Nanobody edits against dTDP-4-dehydrorhamnose 3,5-epimerase

Target, dTDP-4-dehydrorhamnose 3,5-epimerase: MLIHETPLAGAALIELSELRDERGFFSRSFCREEFERAGLEPAVVQCNLSFNHRAGTLRGFHYQTEPNAEAKTIRCTRGAIYDVIVDLRPDSPTFLRHFGAELTADNRLALHVPRNFAHAYLTLADDTETVYQVSAAYTPGAERGLRWNDPALGVEWPAPVKLVSDKDAGWPLLSEVPAGSR

Starting nanobody, numbered sequentially along the chain: QVQLVESGGGLVQTGGSLRLSCAASGRTFSSYAMGWFRQAPGKEREFVSSIGAVSGMTFYANSVKGRFTISRDNAKNTVYLQMNSLKAEDTAVYYCAAIKFYPSYGMEEKYVAYWGQGTQVTVSS

Backbone model:
């Protein structure tokens, strides 16, 4: 794997190192040792699959609070997503900054999302599938979110949002939440 | 492997227009975000514009906003740069780039996977 830094420390773009022959290619999509060497979270507790029927479907922003905070590694296996992360680490020099990337079946890129980041994506094609691994189990009582269109974040989504769950549309705005309670 | 070939450069008067084209061959064009960089004599190569592979999201350097328009035609494996209201400061070699990462911030050369050979644009007063 080729692991590339992002402007948000600890978040990384992961490129496949393809070994090609007449059948196609082989590539390692996860390696514990390579993650450890790069300072990425090597633990994998769950692997999940998400399928979306329509382009313009938004999921997020989601995160889990300590002690159930999770790191994620997400890849698009069918179609395309615009994937956005927000740094929620209180002492980070990039606190509340965001980073976005196109993750597609064609580019096979993955994004590694550290603990204490919020994560969302917008589908850019119909019949879009993602696969992701997490370092902590889903814990409903620990789940929190940010509103996808919060003006304090300033995220520029590349396409209209056509479908979002009531839960994801209803996360409190940052202006509605006291700074000490985040 | 991707090969990129620019065309459409030339000599133009101040206030004029040019359209640059970049034809891609080799691996799937749709896998890459595409961009344009330029290098004026004695200067470092600088970002001009980029366009996402699927999103169609575009970025422009401040010096070209409102004057230049990037577009792509995936059926023709081609990216275009429409350059209007040209100024003497736009004189440079223009390079097409295939971009392996398409960040939400300004484009850096370390994100480029493949470069074209360049095409000269000269703006005379």
């Amino acid at each position: 794997m080729l692991i590339h830094e992002t402007p948000l420390a600890g978040a990384a773009l992961i490129e496949l190192s393809e070994l090609r022959d007449e059948r196609g290619f082989f590539s390692r999509s996860f390696c514990r040792e390579e993650f450890e060497r790069a300072g990425l979270e090597p633990a994998v507790v769950q692997c999940n699959l998400s399928f979306n029927h329509r382009a313009g479907t938004l999921r997020g922003f989601h995160y889990q609070t300590e002690p159930n905070a999770e790191a994620k590694t997400i890849r698009c296996t069918r179609g395309a997503i615009y994937d956005v992360i927000v740094d929620l680490r209180p002492d980070s020099p990039t606190f509340l900054r965001h980073f976005g990337a196109e993750l597609t079946a064609d580019n096979r890129l993955a994004l590694h999302v550290p603990r204490n980041f919020a994560h969302a994506y917008l589908t850019l094609a119909d019949d879009t599938e993602t696969v992701y691994q997490v370092s902590a189990a889903y814990t409903p009582g620990a789940e929190r979110g940010l509103r996808w269109n919060d003006p304090a974040l300033g995220v520029e989504w590349p396409a209209p949002v056509k479908l979002v769950s009531d839960k994801d549309a209803g996360w409190p705005l940052l202006s509605e939440v006291p700074a000490g309670s985040r | 492997q991707v090969q990129l070939v620019e065309s459409g450069g030339g000599l133009v008067q101040t206030g004029g227009s040019l359209r640059l084209s970049c034809a891609a061959s080799g691996r799937t064009f749709s896998s890459y975000a595409m961009g344009w960089f330029r290098q004026a004599p004695g200067k470092e190569r600088e970002f001009v514009s980029s366009i996402g592979a699927v999103s169609g999201m575009t970025f422009y350097a401040n010096s070209v906003k409102g004057r230049f328009t990037i577009s792509r035609d995936n059926a023709k494996n081609t990216v275009y740069l429409q350059m209007n209201s040209l100024k003497a400061e736009d004189t440079a070699v223009y390079y097409c780039a295939a971009i392996k990462f398409y960040p939400s911030y300004g484009m850096e050369e370390k994100y480029v996977a493949y470069w074209g050979q360049g095409t000269q644009v000269t703006v005379s007063s």

None of these binders has been made or assayed; all structures and binding effects are computed predictions.

Step 1. Serine 104 to tyrosine in the binder's CDR3 has a strongly negative predicted binding outlook. Ser104 forms two hydrogen bonds with the backbone of target Gly100, one through its own backbone and one through its hydroxyl. The tyrosine variant cannot be placed reliably on the target, so its contacts are unknown. A large ring may prevent the close approach these bonds need. The starting nanobody remains the parent sequence.

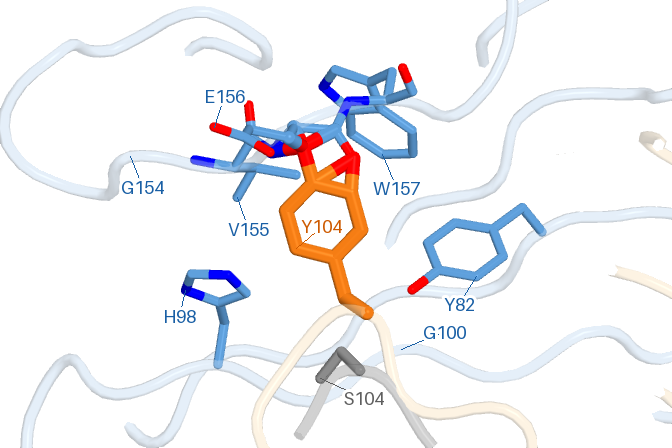
Serine 104 to tyrosine, with the old side chain gray, the new one orange, and target residues including Tyr82, His98 and Gly100 blue. Here and below, any dashes link polar atoms that lie close in one sampled model; only those that persist from model to model count as bonds in the text.

Step 2. The edit is arginine 27 to tryptophan, in CDR1; the prediction classifies it as affinity-reducing. Binder Arg27 lies near target Arg20, so removing its positive charge could ease repulsion. Yet the variant has no dependable bound structure, and the old contact does not explain the loss. Arg27 stays.

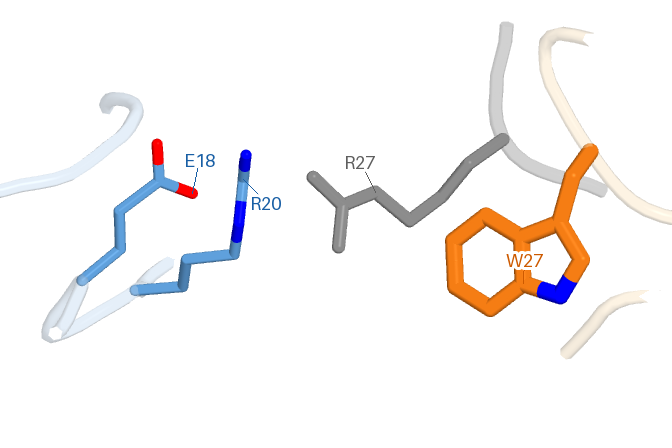
Arginine 27 to tryptophan, with target Glu18 and Arg20.

Step 3. According to the prediction, the CDR3 variant with tyrosine 102 to lysine and serine 104 to glycine binds worse than the parent sequence. Binder Tyr102 only grazes target Gly100, Ala101 and Glu102, and the new contacts are uncertain. Glycine removes the hydroxyl that bonds to target Gly100 and may loosen the loop, though either edit could be responsible. Both are dropped.

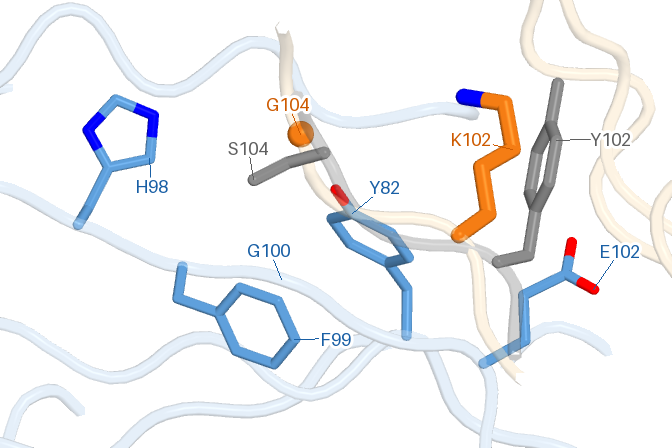
Tyrosine 102 to lysine and serine 104 to glycine, with target Phe99, Gly100 and Glu102.

Step 4. After alanine 53 to valine in CDR2, the binder is expected to hold the target more loosely than the parent sequence does. Ala53 hydrogen-bonds through its backbone to target Glu102. No clear binding mode emerges for valine, whose branched side chain may crowd that bond. Ala53 is retained.

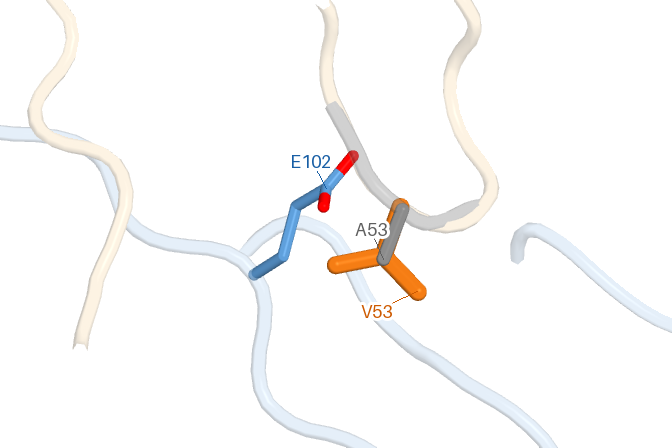
Alanine 53 to valine, with target Glu102.

Step 5. Once serine 55 to lysine in CDR2 and tyrosine 105 to asparagine in CDR3 are in the sequence, predicted affinity is much lower. Ser55 bonds to target Glu102 through both backbone and hydroxyl, and rests against target Glu102 and Pro158. Binder Tyr105 touches target Pro7 and bonds to the backbone of target His98. The variant's placement is unresolved. Lysine may be too long and asparagine too short to reproduce these contacts, and neither is kept.

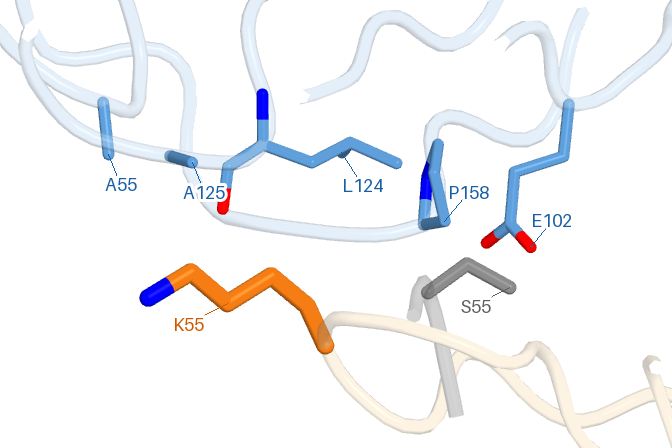
Serine 55 to lysine, with target Glu102, Leu124 and Pro158.

Step 6. For arginine 27 to lysine in CDR1 with serine 55 to arginine in CDR2, the computed outlook is strongly negative. Lysine preserves the positive charge that sits near target Arg20. Arginine could in principle pair with target Glu102, but no trustworthy complex supports this. Losing serine's compact hydrogen bond is a plausible cause, although the edits are not separated. The parent sequence stands.

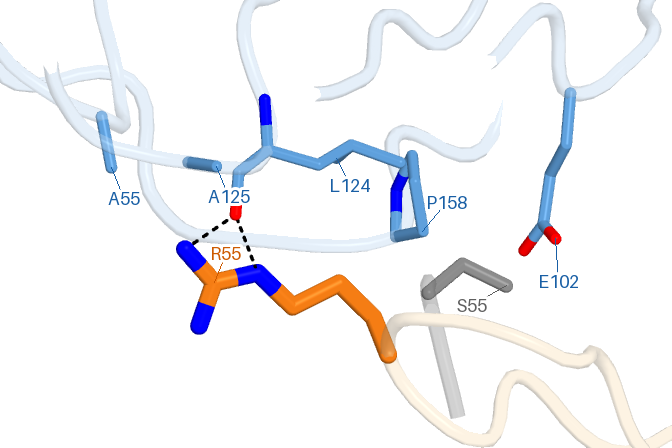
Serine 55 to arginine, with target Glu102, Leu124 and Pro158.

Step 7. The edits are serine 31 to threonine in CDR1 and serine 104 to asparagine in CDR3; the predicted class is affinity-enhancing. Binder position 31 shifts its packing from target Asp106 to Asn107. Binder Asn104 keeps both hydrogen bonds to target Gly100, adds one to target His98, and lies against target Phe99 and Gly100. The amide seems to do serine's job with extra reach, but the gain belongs to the pair. Both edits enter the parent sequence.

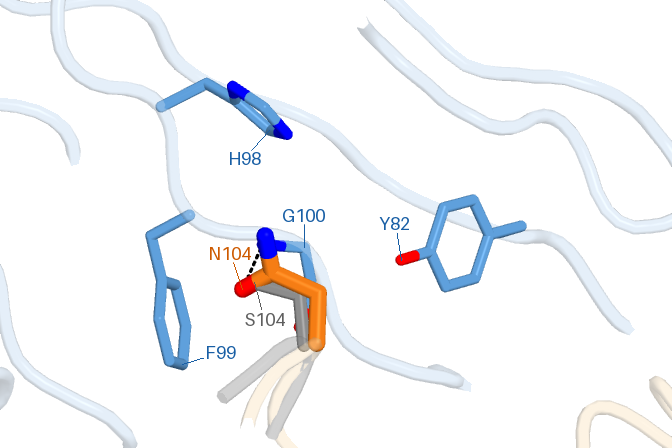
Serine 104 to asparagine, with target His98, Phe99 and Gly100.

Step 8. The variant with tyrosine 105 to glutamate in CDR3 is predicted to bind far worse than the parent sequence. In this parent, the Tyr105 ring rests on target Pro7 and Phe99. Glutamate yields no reliable complex. Trading a ring for a charge beside these nonpolar residues probably costs packing that the binder depends on in this background. The edit is discarded.

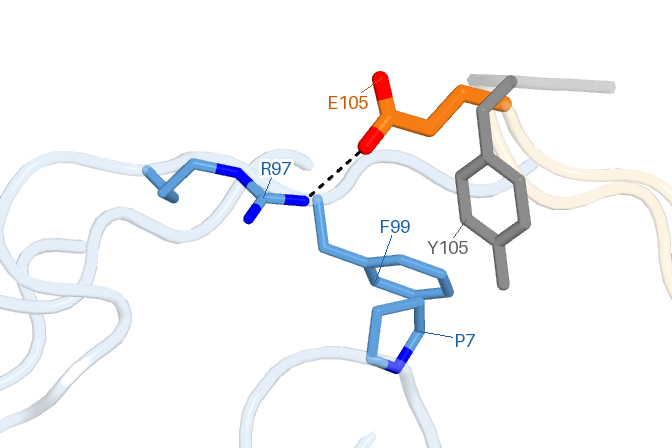
Tyrosine 105 to glutamate, with target Pro7, Arg97 and Phe99.

Step 9. After serine 55 to methionine in CDR2 and lysine 100 to arginine in CDR3, the modelled hold on the target is much looser. Binder Lys100 only brushes target His4, Glu15 and Leu109, and neither new side chain can be located with confidence. Methionine cannot replace the hydroxyl's bond to target Glu102. The result fits a preference for a small residue at binder position 55, without isolating it. Neither edit is carried forward.

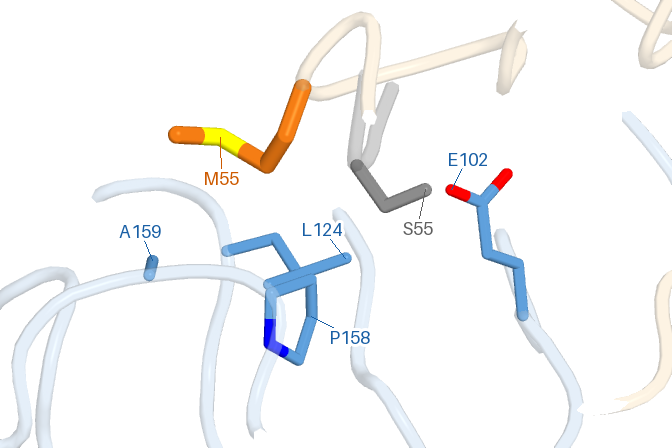
Serine 55 to methionine, with target Glu102, Leu124 and Pro158.

Step 10. With methionine 57 to glutamine in CDR2 and tyrosine 105 to glutamate in CDR3 in place, expected affinity is far lower. Binder Met57 lies against target Tyr82 and Pro158, a surface suited to a flexible nonpolar chain. The variant's contacts are undetermined. Because the glutamate edit alone causes a large loss in step 8, this step says little about glutamine. The parent sequence is unchanged.

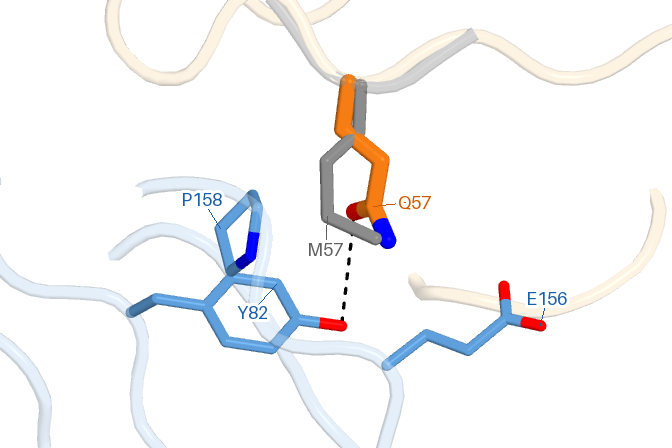
Methionine 57 to glutamine, with target Tyr82, Glu156 and Pro158.

Step 11. Proline 103 to threonine in CDR3 has a strongly positive predicted binding outlook. Both residues sit against target Phe99, and the differences appear next door. Binder Tyr102 gains a backbone-to-backbone hydrogen bond with target Glu102, while binder Asn104 loses its packing against target Gly100. Proline restricts backbone geometry, so replacing it probably lets the loop align better with the target strand. Thr103 joins the parent sequence.

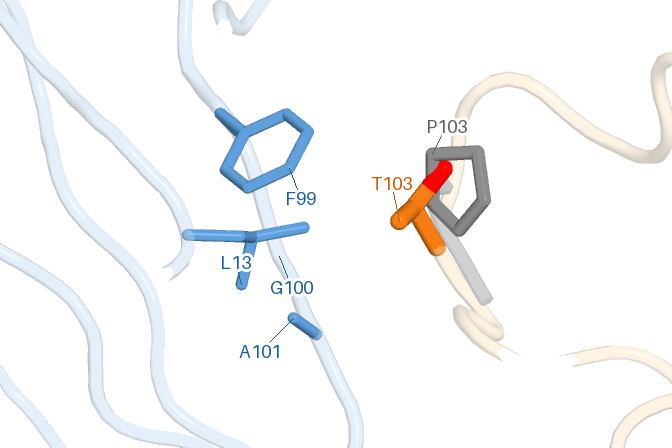
Proline 103 to threonine, with target Leu13, Phe99, Gly100 and Ala101.

Step 12. The edit is asparagine 104 to glycine, in CDR3; the computed class is strongly affinity-reducing. Asn104 touches target Phe99 and bonds twice to target Gly100, whereas glycine keeps no lasting contact. Binder Tyr105 also loses target Pro7. Binder Lys100 gains packing with target Glu15, and binder Arg27 is no longer near target Arg20, but these changes do not compensate. Since even the backbone bond disappears, the asparagine side chain likely helps position the loop. Asn104 stays.

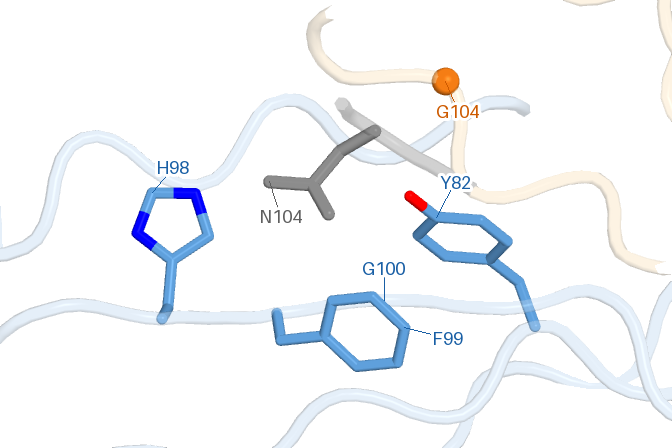
Asparagine 104 to glycine, with target His98, Phe99 and Gly100.

Step 13. According to the prediction, the CDR3 variant with lysine 100 to arginine and threonine 103 to proline binds much worse than the parent sequence. Lys100 by now forms a salt bridge with target Glu15; arginine keeps it and adds packing against target His4 and Glu15. Proline still meets target Phe99, and binder Asn104 regains packing with target Gly100, but the backbone bond between binder Tyr102 and target Glu102 is lost. This reverses step 11, making proline the likelier cause. Both edits are dropped.

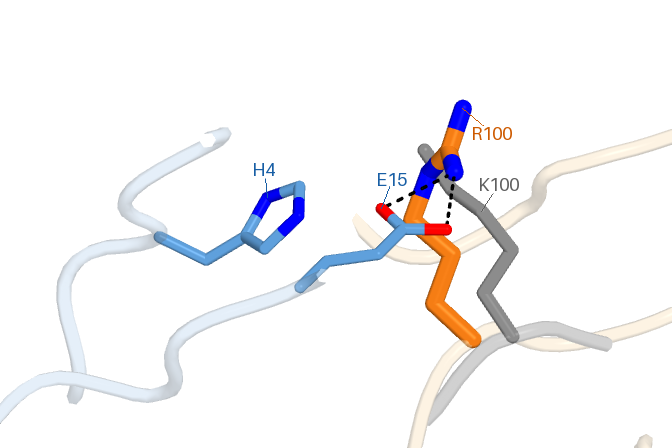
Lysine 100 to arginine, with target His4 and Glu15.

Step 14. After glycine 52 to alanine in CDR2, the binder is predicted to hold the target more tightly than the parent sequence does. Either residue makes only glancing contact with target Glu102. Nearby, binder Val54 gains packing against target Glu102, while binder Ser55 shifts its packing from that residue to target Leu124. Binder Lys100 also settles against target Glu15. The added methyl probably acts indirectly, by steadying the shape of CDR2. Ala52 is adopted.

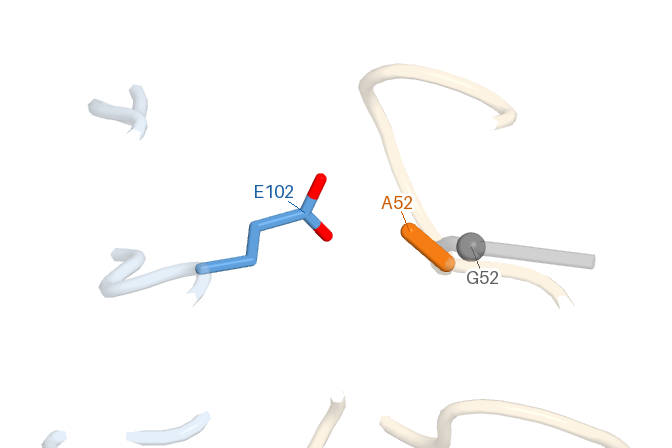
Glycine 52 to alanine, with target Glu102.

Step 15. Once tyrosine 105 to glutamate and glutamate 109 to aspartate are in CDR3, predicted affinity is about unchanged. Binder Glu105 keeps tyrosine's contacts with target Pro7 and Phe99, and trades the hydrogen bond to the target His98 backbone for a salt bridge with target Arg97. Binder position 109 has no persistent contact either way. The contrast with step 8 may mean that Thr103 and Ala52 make the interface more tolerant, although Asp109 could contribute. The parent sequence is kept.

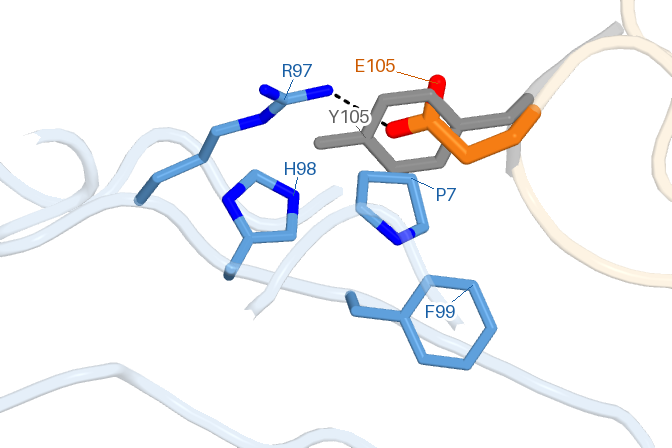
Tyrosine 105 to glutamate, with target Pro7, Arg97, His98 and Phe99.

Step 16. For serine 55 to alanine in CDR2 with phenylalanine 101 to lysine in CDR3, the modelled outlook is strongly negative. Ala55 retains the backbone bond to target Glu102 and the packing with target Leu124 and Pro158, but lacks the hydroxyl bond. Binder Lys101 still touches target His4 and Leu109 and gains a salt bridge with target Glu15, yet loses phenylalanine's contact with target Leu13. Binder Tyr111 also loses target His4. The new charge pair apparently cannot repay these combined losses, and neither edit is kept.

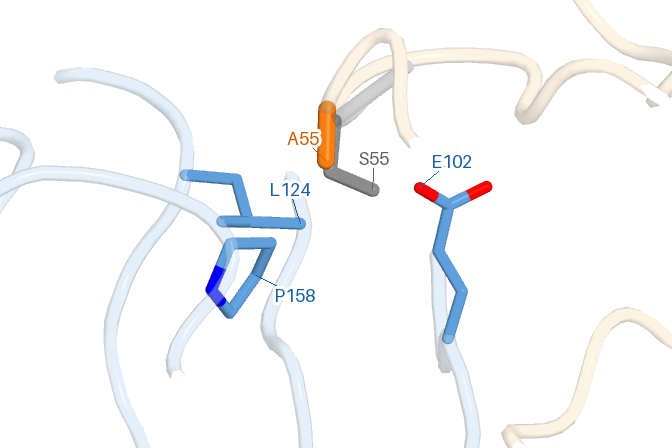
Serine 55 to alanine, with target Glu102, Leu124 and Pro158.

The best design overall carries serine 31 to threonine, glycine 52 to alanine, proline 103 to threonine and serine 104 to asparagine. It is predicted to bind far better than the starting nanobody, and its interface is modelled with confidence.

Final sequence: QVQLVESGGGLVQTGGSLRLSCAASGRTFSTYAMGWFRQAPGKEREFVSSIAAVSGMTFYANSVKGRFTISRDNAKNTVYLQMNSLKAEDTAVYYCAAIKFYTNYGMEEKYVAYWGQGTQVTVSS

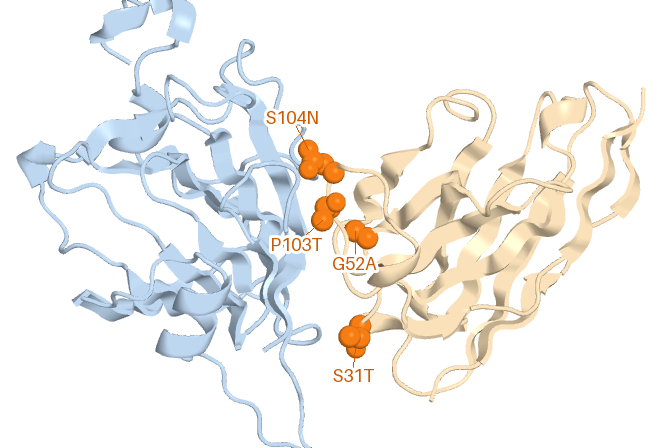
The whole final complex, with the target pale blue, the binder pale orange, and side chains that differ from the start as orange spheres.

The predictions favor a binder whose CDR3 backbone pairs with the target strand from Phe99 to Glu102. That pairing runs through binder Tyr102 and Asn104, and fares best with threonine at 103 and a compact hydrogen-bonding side chain at 104. Alongside it, aromatic Phe101 covers target His4, Leu13 and Leu109, and positively charged Lys100 pairs with target Glu15. Binder Tyr105 covers target Pro7 and Phe99; glutamate matches it only in the improved background, together with Asp109.

In CDR2, the predictions favor small residues around target Glu102: alanine at binder positions 52 and 53, and serine at 55. Nonpolar Val54 meets target Ala80 and Leu124, and Met57 meets target Tyr82 and Pro158. In CDR1, Thr31 touches target Asn107, though its own contribution is unknown.

The binder residues to avoid are proline at 103, glycine or tyrosine at 104, valine at 53 and tryptophan at 27. On the weaker evidence of paired edits, the predictions also discourage giving up Ser55 or Phe101, even for a charge that complements the target.